# Antibody substitutions at a helical surface of a DUF465 protein

The surface covered by the antibody Fv comprises two helical stretches and the intervening loop of a DUF465 domain-containing protein from Alteromonadales. All structures and outcomes described here are computed predictions, and none has been measured.

Target sequence: MTIEKHDLLHEFPDHHHTIRHLKMHDNHFAKLFNQYNELDQEVRHIEEGITAKSDEYLETCKKVRVKLKDELFGMIKQTEATL

Starting Fv: VH: QVQLQQSGPGLVKPSGTLSLTCAVSGAYVINLPGWSWVRQSPGRGLEWIGGIDLGGKTIYSPSLKSRVTMSVDQPKNQFSLHLTSVTAADTAVYYCARLAIDSSYWGQGTLVTVSS VL: DIQLTQSPSSLSVSVGDRVTITCRASQAISKSLAWYQQKPGKAPKLLLYAVSNLQSGVPSRFSGSGSGTDFTLTISSLQPEDFATYYCQHPSDYVFFGGGTKVEIK

The predicted pose of the binder on its target:
């Protein structure tokens, strides 16, 4: 079974330049970006079966990952709207 | 780059409360799992005390559960350890850490001595 | 409650030696086993996770194997910077550490 990556570069293929800009110039974006990627790795490890966590724990990680993704996308769109 | 900075007193009287705080930079504590306190005493190695998971949920080592509390100060982005009714057996170096599956981040360590 | 038993508790070895450290879990833990290195006065450093995955920046002379209850850390040719204490760790809802193996100069 192949577990797909959900990192932001794969989730937002048309926004790479904006992502790079925000990572370099906005500390809040950089924190959220790092946190999203860390949670995505956690979810992948659990789904690959290499660590034993409950289904409830896994679902909580996924909910927080979605929340972070939505916040990050909002910042991307706001930045692009000001160009 | 997550960084952890510990603070708290290094000397505690018997029957008192050991209290330590870990300040986190580079991530928000409530958005990641795996925030932990670990201690190490001579001859006993590393002992996990407990941790804070997503949303601030606490999990304590069964052997210490009756004496341990942990909490998150969300505005300051800090998490804390309180260990009550201490004895000489609680003398150790205490670390805060983030223990992820494929990475770990550690504070600098605090030697806490329980002595009259 | 899971116990991790490491052996040996210490090793006296020379640079260039092949070093093998074992960790035994009191019950099956699948591949949920990590290895840490700790030098005096420093916090532990993650070497391997999920038995055999090297952490970024860890030299390829470190390798891990095992499944279920019996796990091994191997250093193929010991270097001067590898003299340290090594711990196995099982991360689950609780976190368990082995008792440690001190690798020191002969």

Numbering is sequential along each chain. Antibody residues are marked heavy or light, and unmarked residues belong to the target. Each round modifies the reference, the best design so far, and is compared with it.

## Round 1: heavy I101V + heavy D102A + light S32A

Heavy I101 rests against E42, H45 and T51, heavy D102 hydrogen-bonds to Q41 and H45, and light S32 grazes I50 and T51. Predicted binding is essentially unchanged, and the starting design remains the reference. Valine keeps the same partners while the alanines make little contact, suggesting that the aspartate's hydrogen bonds are dispensable.

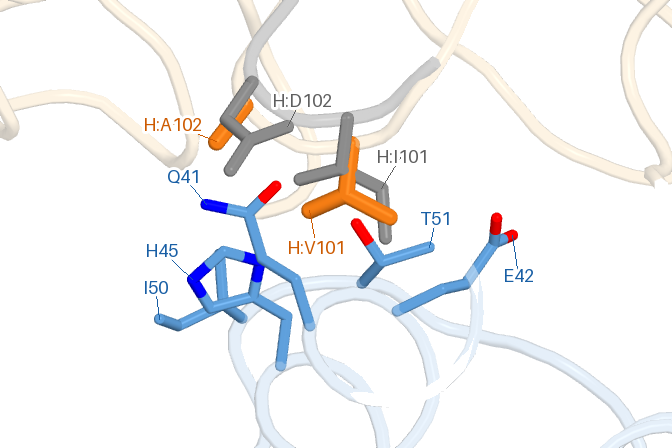
Heavy I101V + heavy D102A near Q41, E42, H45, I50 and T51, with old side chains gray, new ones orange and target residues blue. The close-ups each come from a single predicted structure, whose polar contacts are dashed; the text follows the consensus of the predictions, so the two can differ.

## Round 2: heavy N31D + heavy I101L

Heavy N31 lightly touches L32, Q35, L39, V64 and L68, while heavy I101 meets E42, H45 and T51. The variant is expected to be a weaker binder and is dropped. Leucine exchanges H45 for I46, and aspartate brings a charge beside a largely hydrophobic patch, which may be costly.

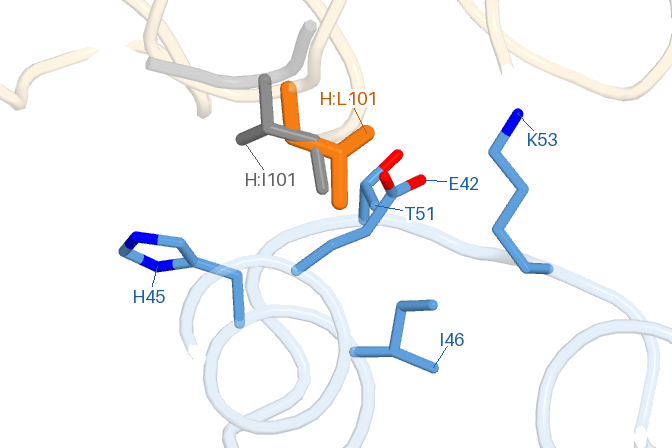
Heavy I101L among E42, H45, I46, T51 and K53.

## Round 3: heavy A27Q + heavy S103N

Heavy A27 lies against Q35, and heavy S103 skims E38. This pair is expected to give a stronger binder and becomes the reference. Glutamine retains Q35 and extends its amide to hydrogen-bond with N34 and E38, while heavy Y105 gains packing against E38. The asparagine has no lasting contact, so glutamine is the likelier, though unisolated, contributor.

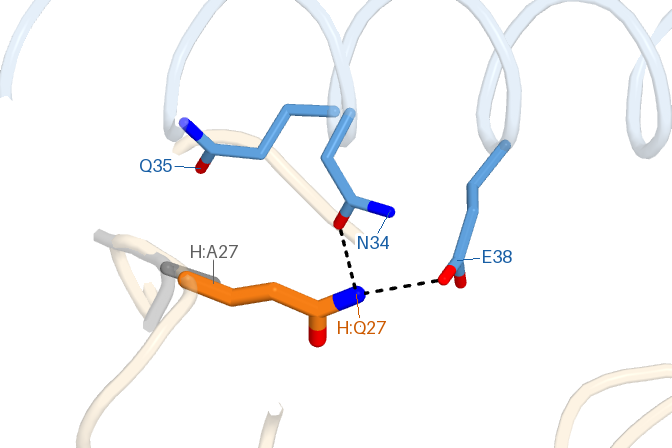
Heavy A27Q beside N34, Q35 and E38.

## Round 4: heavy P33G + light P91D + light S92G

Heavy P33 contacts E42 and Y57, and light P91 and light S92 form backbone hydrogen bonds with T51 and K53, respectively. The prediction hardly moves, and the reference stands. All three positions largely disengage, but heavy L54 gains contact with Y57, perhaps compensating.

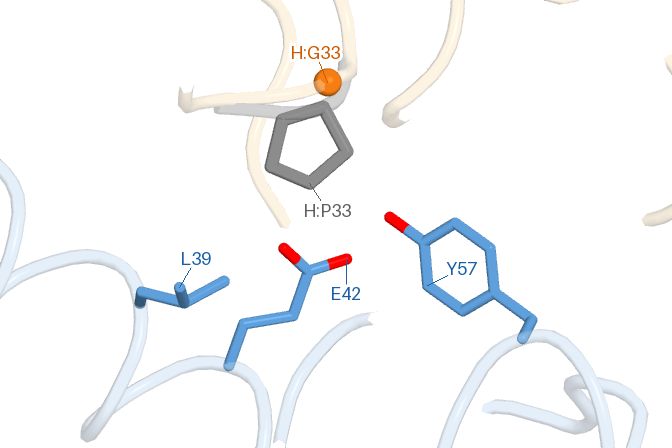
Heavy P33G near L39, E42 and Y57.

## Round 5: heavy Y28F + light S30R + light A50E

Heavy Y28 lies along H28, K31, L32 and Q35, hydrogen-bonding to H28 and, through the backbone, with Q35. Light S30 has no stable partner, and light A50 touches I50. A weaker binder is expected, so the substitutions are discarded. Phenylalanine loses the H28 bond, arginine bonds to the G49 backbone, and glutamate bonds to H45. Placing that glutamate's charge against hydrophobic I50 may outweigh the new bonds.

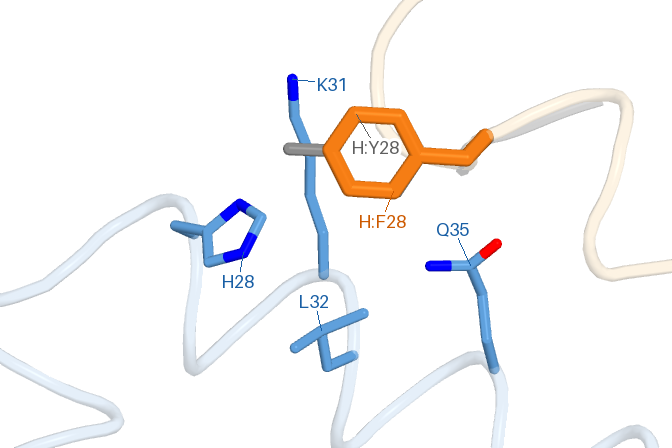
Heavy Y28F alongside H28, K31, L32 and Q35.

## Round 6: heavy D53Y + heavy I101L + light S30E

Heavy D53 meets Y57, heavy I101 meets E42, H45 and T51, and light S30 is unengaged. With predicted binding about equal, the reference is retained. Tyrosine keeps Y57, leucine loses E42, and glutamate finds no partner. Leucine's tolerance here points toward heavy N31D as the liability in round 2.

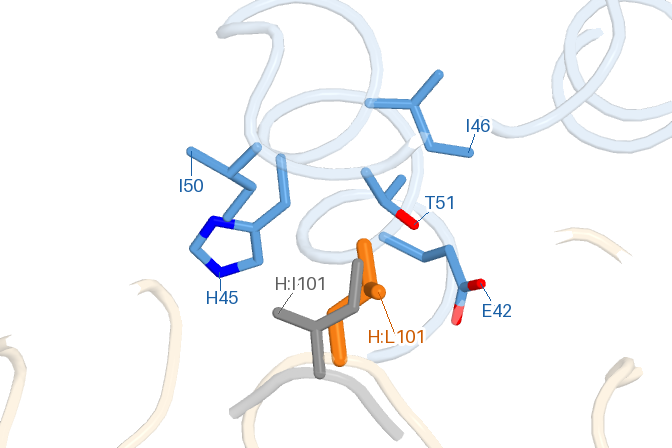
Heavy I101L with E42, H45, I46, I50 and T51.

## Round 7: heavy D53Q + heavy D102A + light S32A

Heavy D53 contacts Y57, heavy D102 lies against H45 and hydrogen-bonds to it, and light S32 brushes I50 and T51. The result is expected to be a stronger binder, and all three are carried forward. Glutamine keeps Y57, light A32 settles against T51, and heavy A102 scarcely reaches the target. Heavy I101 gains a backbone hydrogen bond with E42, and heavy N103 bonds to Q41.

Removing acidic groups may suit this glutamate-bearing surface. However, both alanines appeared in round 1 without benefit, so their context seems to matter.

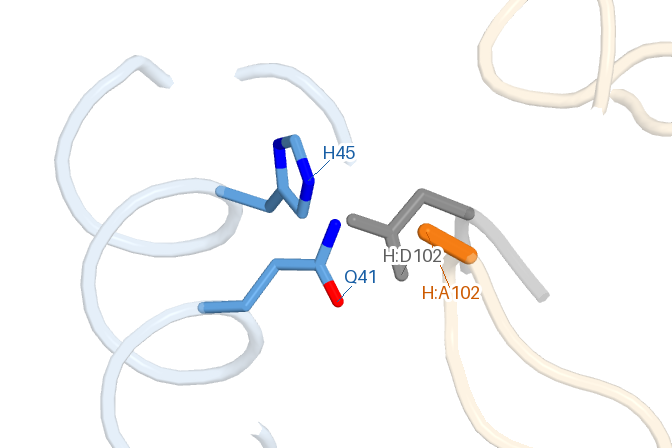
Heavy D102A beside Q41 and H45.

## Round 8: heavy Q27A + heavy I101V

Heavy Q27 bonds to N34 and E38 and touches Q35. Heavy I101 now contacts E42, H45, I46 and T51, with a backbone bond to E42. Shortening both is expected to yield a weaker binder, and neither change is kept. Alanine retains only Q35, and valine only H45 and T51, so the combined loss of bonds and packing is a plausible cause.

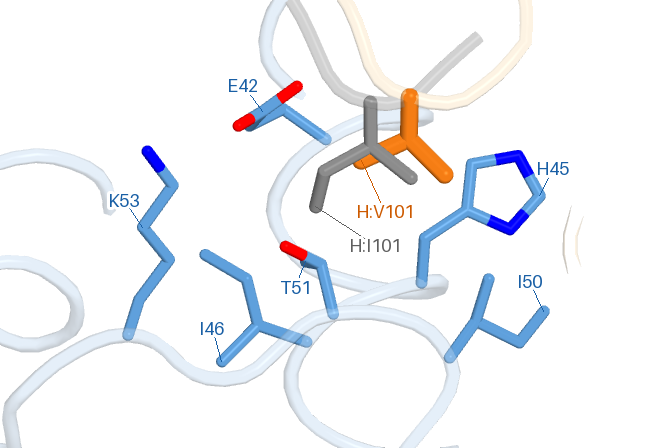
Heavy I101V near E42, H45, I46, I50, T51 and K53.

## Round 9: heavy Q27A + light A32G + light P91E

Heavy Q27 engages N34, Q35 and E38, light A32 touches T51, and light P91 has a backbone bond with T51. The variant is expected to bind about as well as the reference, which stays. Glutamate forms a salt bridge with K53, and glycine makes a backbone-to-backbone bond with I50. These gains may offset the lost glutamine bonds and the lost bond between heavy I101 and E42.

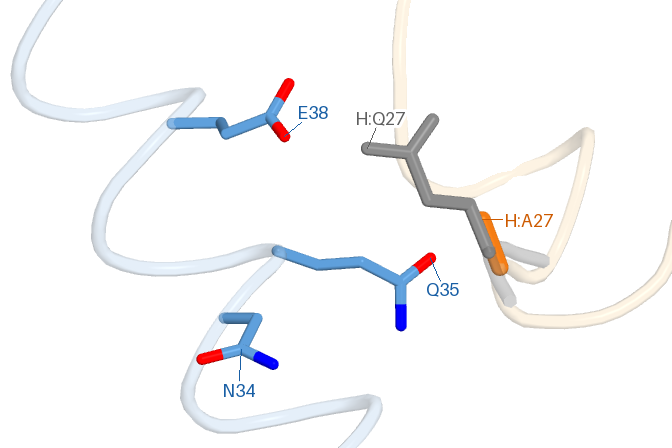
Heavy Q27A next to N34, Q35 and E38.

## Round 10: heavy N31D + heavy L32Y + heavy I101V

Heavy N31 contacts Q35 and L68, heavy L32 contacts Q35 and L39, and heavy I101 spans E42, H45, I46 and T51. This design is expected to be a much weaker binder and is set aside. Aspartate gains a backbone bond with Q35 but leaves L68, tyrosine trades L39 for E38, and valine keeps only H45 and T51. Heavy Q27 and heavy Y28 lose their bonds to N34 and H28, suggesting that added charge and bulk unsettle CDR-H1.

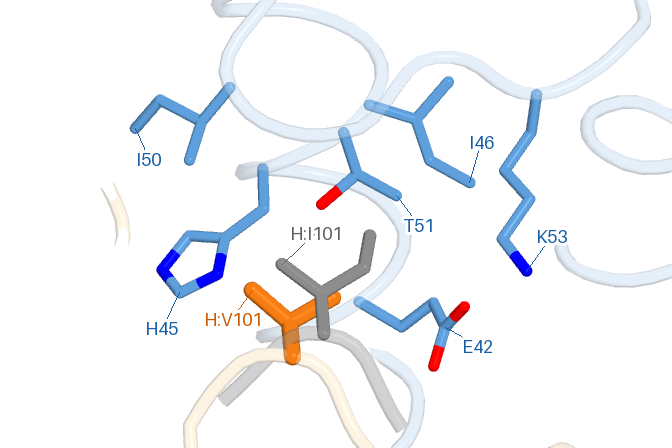
Heavy I101V amid E42, H45, I46, I50, T51 and K53.

## Round 11: heavy P33E + light A32Y + light P91E

Heavy P33 rests on Y57, light A32 on T51, and light P91 bonds with T51 through the backbone. The prediction is for a weaker binder, leaving the reference in place. Both glutamates form salt bridges with K53, heavy E33 also bonds to Y57, and tyrosine keeps T51. Two acids may compete for one lysine, and heavy N31 and heavy Q53 lose L68 and Y57, respectively.

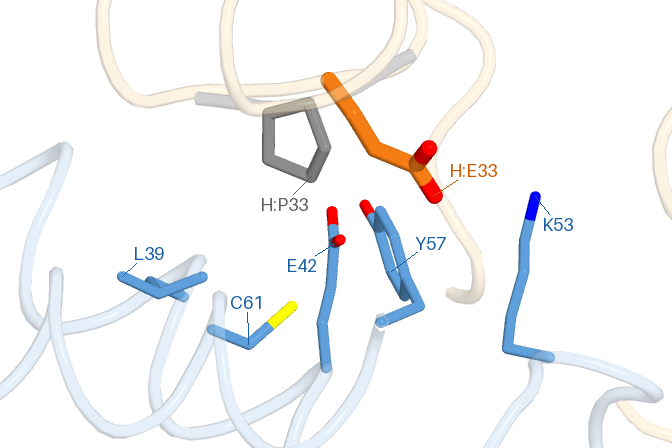
Heavy P33E near L39, E42, K53, Y57 and C61.

## Round 12: heavy R98L + light A50S + light S92G

Heavy R98 forms a salt bridge with E38, light A50 touches I50, and light S92 has a backbone bond with K53. No clear change in binding is predicted, and the variant is not adopted. Leucine and serine disengage and heavy Q27 loses its hydrogen bonds, while glycine preserves the K53 bond. New bonds from the heavy I30 backbone to Q35 and from light D93 to S54 may compensate.

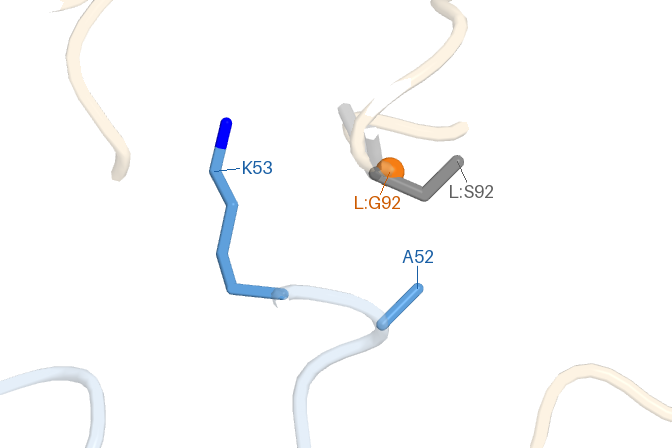
Light S92G beside A52 and K53.

## Round 13: heavy N31W + heavy A102Y + light D93Q

Heavy N31 meets Q35 and L68, heavy A102 grazes Q41 and H45, and light D93 grazes S54. A far weaker binder is expected, and the reference holds. Tryptophan leaves Q35 to lie against V64, K67 and L68, and glutamine makes no stable contact. Tyrosine presses against Q41 and H45 and bonds to the E38 backbone. The bonds from heavy I101 to E42 and heavy N103 to Q41 disappear, possibly because the large rings displace the loops.

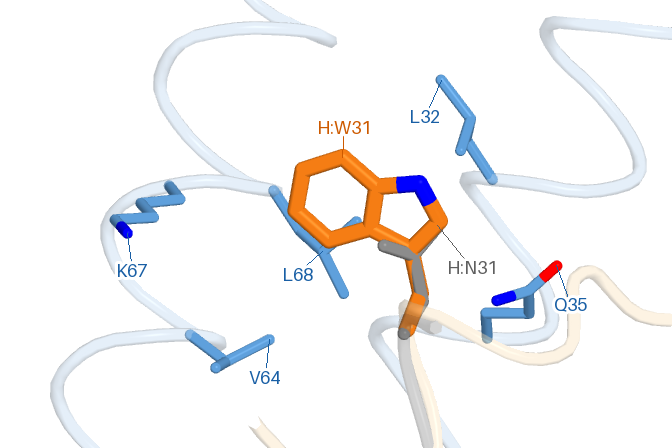
Heavy N31W among L32, Q35, V64, K67 and L68.

## Round 14: heavy Y28S + heavy I101V + light P91E

Heavy Y28 covers H28, K31, L32 and Q35, heavy I101 contacts E42, H45, I46 and T51, and light P91 bonds with T51. Together the substitutions are expected to make a much stronger binder, which becomes the reference. Serine keeps only the backbone bond with Q35, valine lies against Q41, E42 and H45, and glutamate forms a salt bridge with K53. Heavy N31 gains a bond to Q35, heavy L32 reaches E38, and heavy P33 meets E42.

Removing the ring may let CDR-H1 seat more closely. The valine and glutamate both appeared earlier in designs that did not improve, but the serine is never tested alone, so credit belongs to the combination.

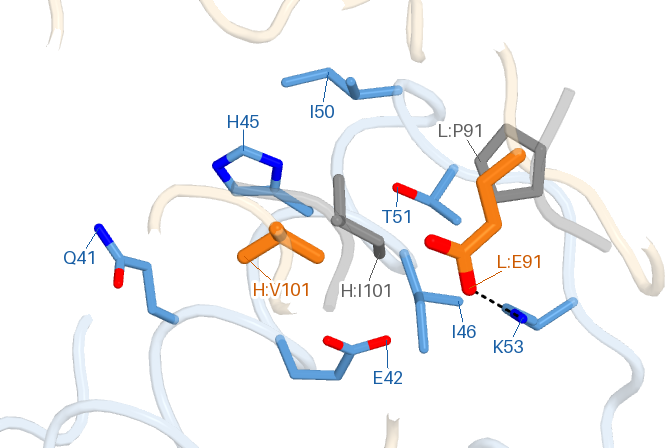
Heavy I101V + light P91E with Q41, E42, H45, I46, I50, T51 and K53.

## Round 15: heavy G55N + heavy A102L

Heavy G55 skims T60, and heavy A102 skims Q41. The pair is expected to produce a far weaker binder and is rejected. Asparagine only brushes E56, while leucine lies against Q41 and H45. Heavy Q27, heavy S28 and heavy N31 lose interactions with Q35, suggesting that added bulk or lost glycine flexibility shifts the Fv.

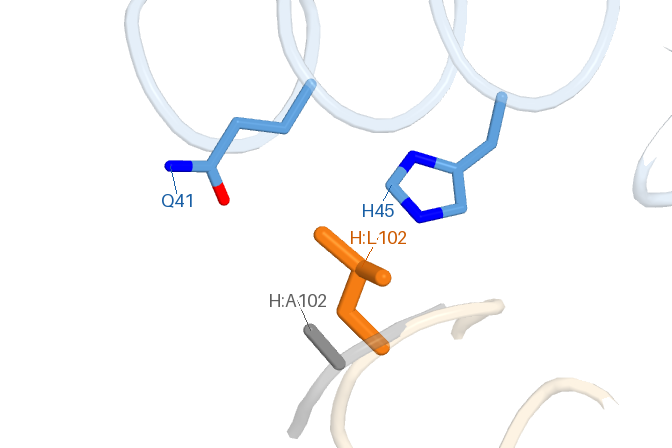
Heavy A102L against Q41 and H45.

## The final design

The best design comes from round 14. It carries heavy A27Q + Y28S + D53Q + I101V + D102A + S103N and light S32A + P91E. Its interface is predicted with confidence, and it is expected to be a much stronger binder than the starting Fv.

Final Fv: VH: QVQLQQSGPGLVKPSGTLSLTCAVSGQSVINLPGWSWVRQSPGRGLEWIGGIQLGGKTIYSPSLKSRVTMSVDQPKNQFSLHLTSVTAADTAVYYCARLAVANSYWGQGTLVTVSS VL: DIQLTQSPSSLSVSVGDRVTITCRASQAISKALAWYQQKPGKAPKLLLYAVSNLQSGVPSRFSGSGSGTDFTLTISSLQPEDFATYYCQHESDYVFFGGGTKVEIK

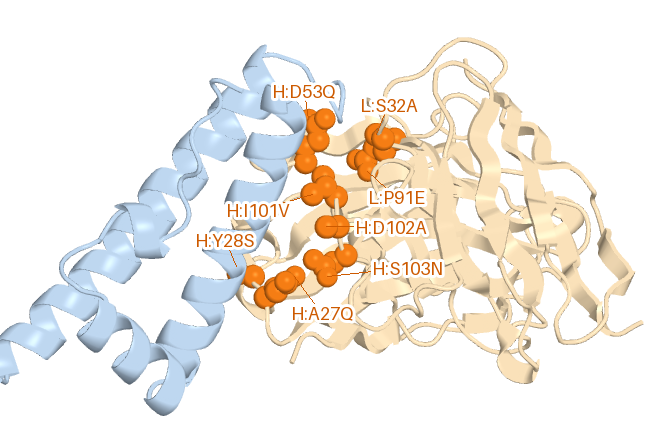
The final complex, with the target pale blue, the binder pale orange and side chains that differ from the start as orange spheres.

## What the predictions favor

Since substitutions always come in groups, preferences at single positions remain inferences. Around N34, Q35 and E38, the predictions favor neutral hydrogen-bonding groups: glutamine at heavy 27, a small serine at heavy 28 and asparagine at heavy 31. Heavy Y105 and heavy R98 also engage E38, although losing the arginine is tolerated in one combination.

Aliphatic side chains supply much of the packing, with heavy L32 against L39, heavy L54 against C61 and V64, and heavy V101 against Q41, E42 and H45. Valine's value depends on the accompanying substitutions. Heavy P33 and heavy Q53 cover Y57. At the target's loop, the favored arrangement is a small light A32 beside I50 and T51 and a single glutamate, light E91, paired with K53.

The predictions argue against aspartate or tryptophan at heavy 31 and bulky residues at heavy 102, and more tentatively against tyrosine at heavy 32, glutamate at light 50 and a second acid near K53. Added contacts count for little when they come at the expense of the hydrogen bonds and packing along the helix from N34 to H45.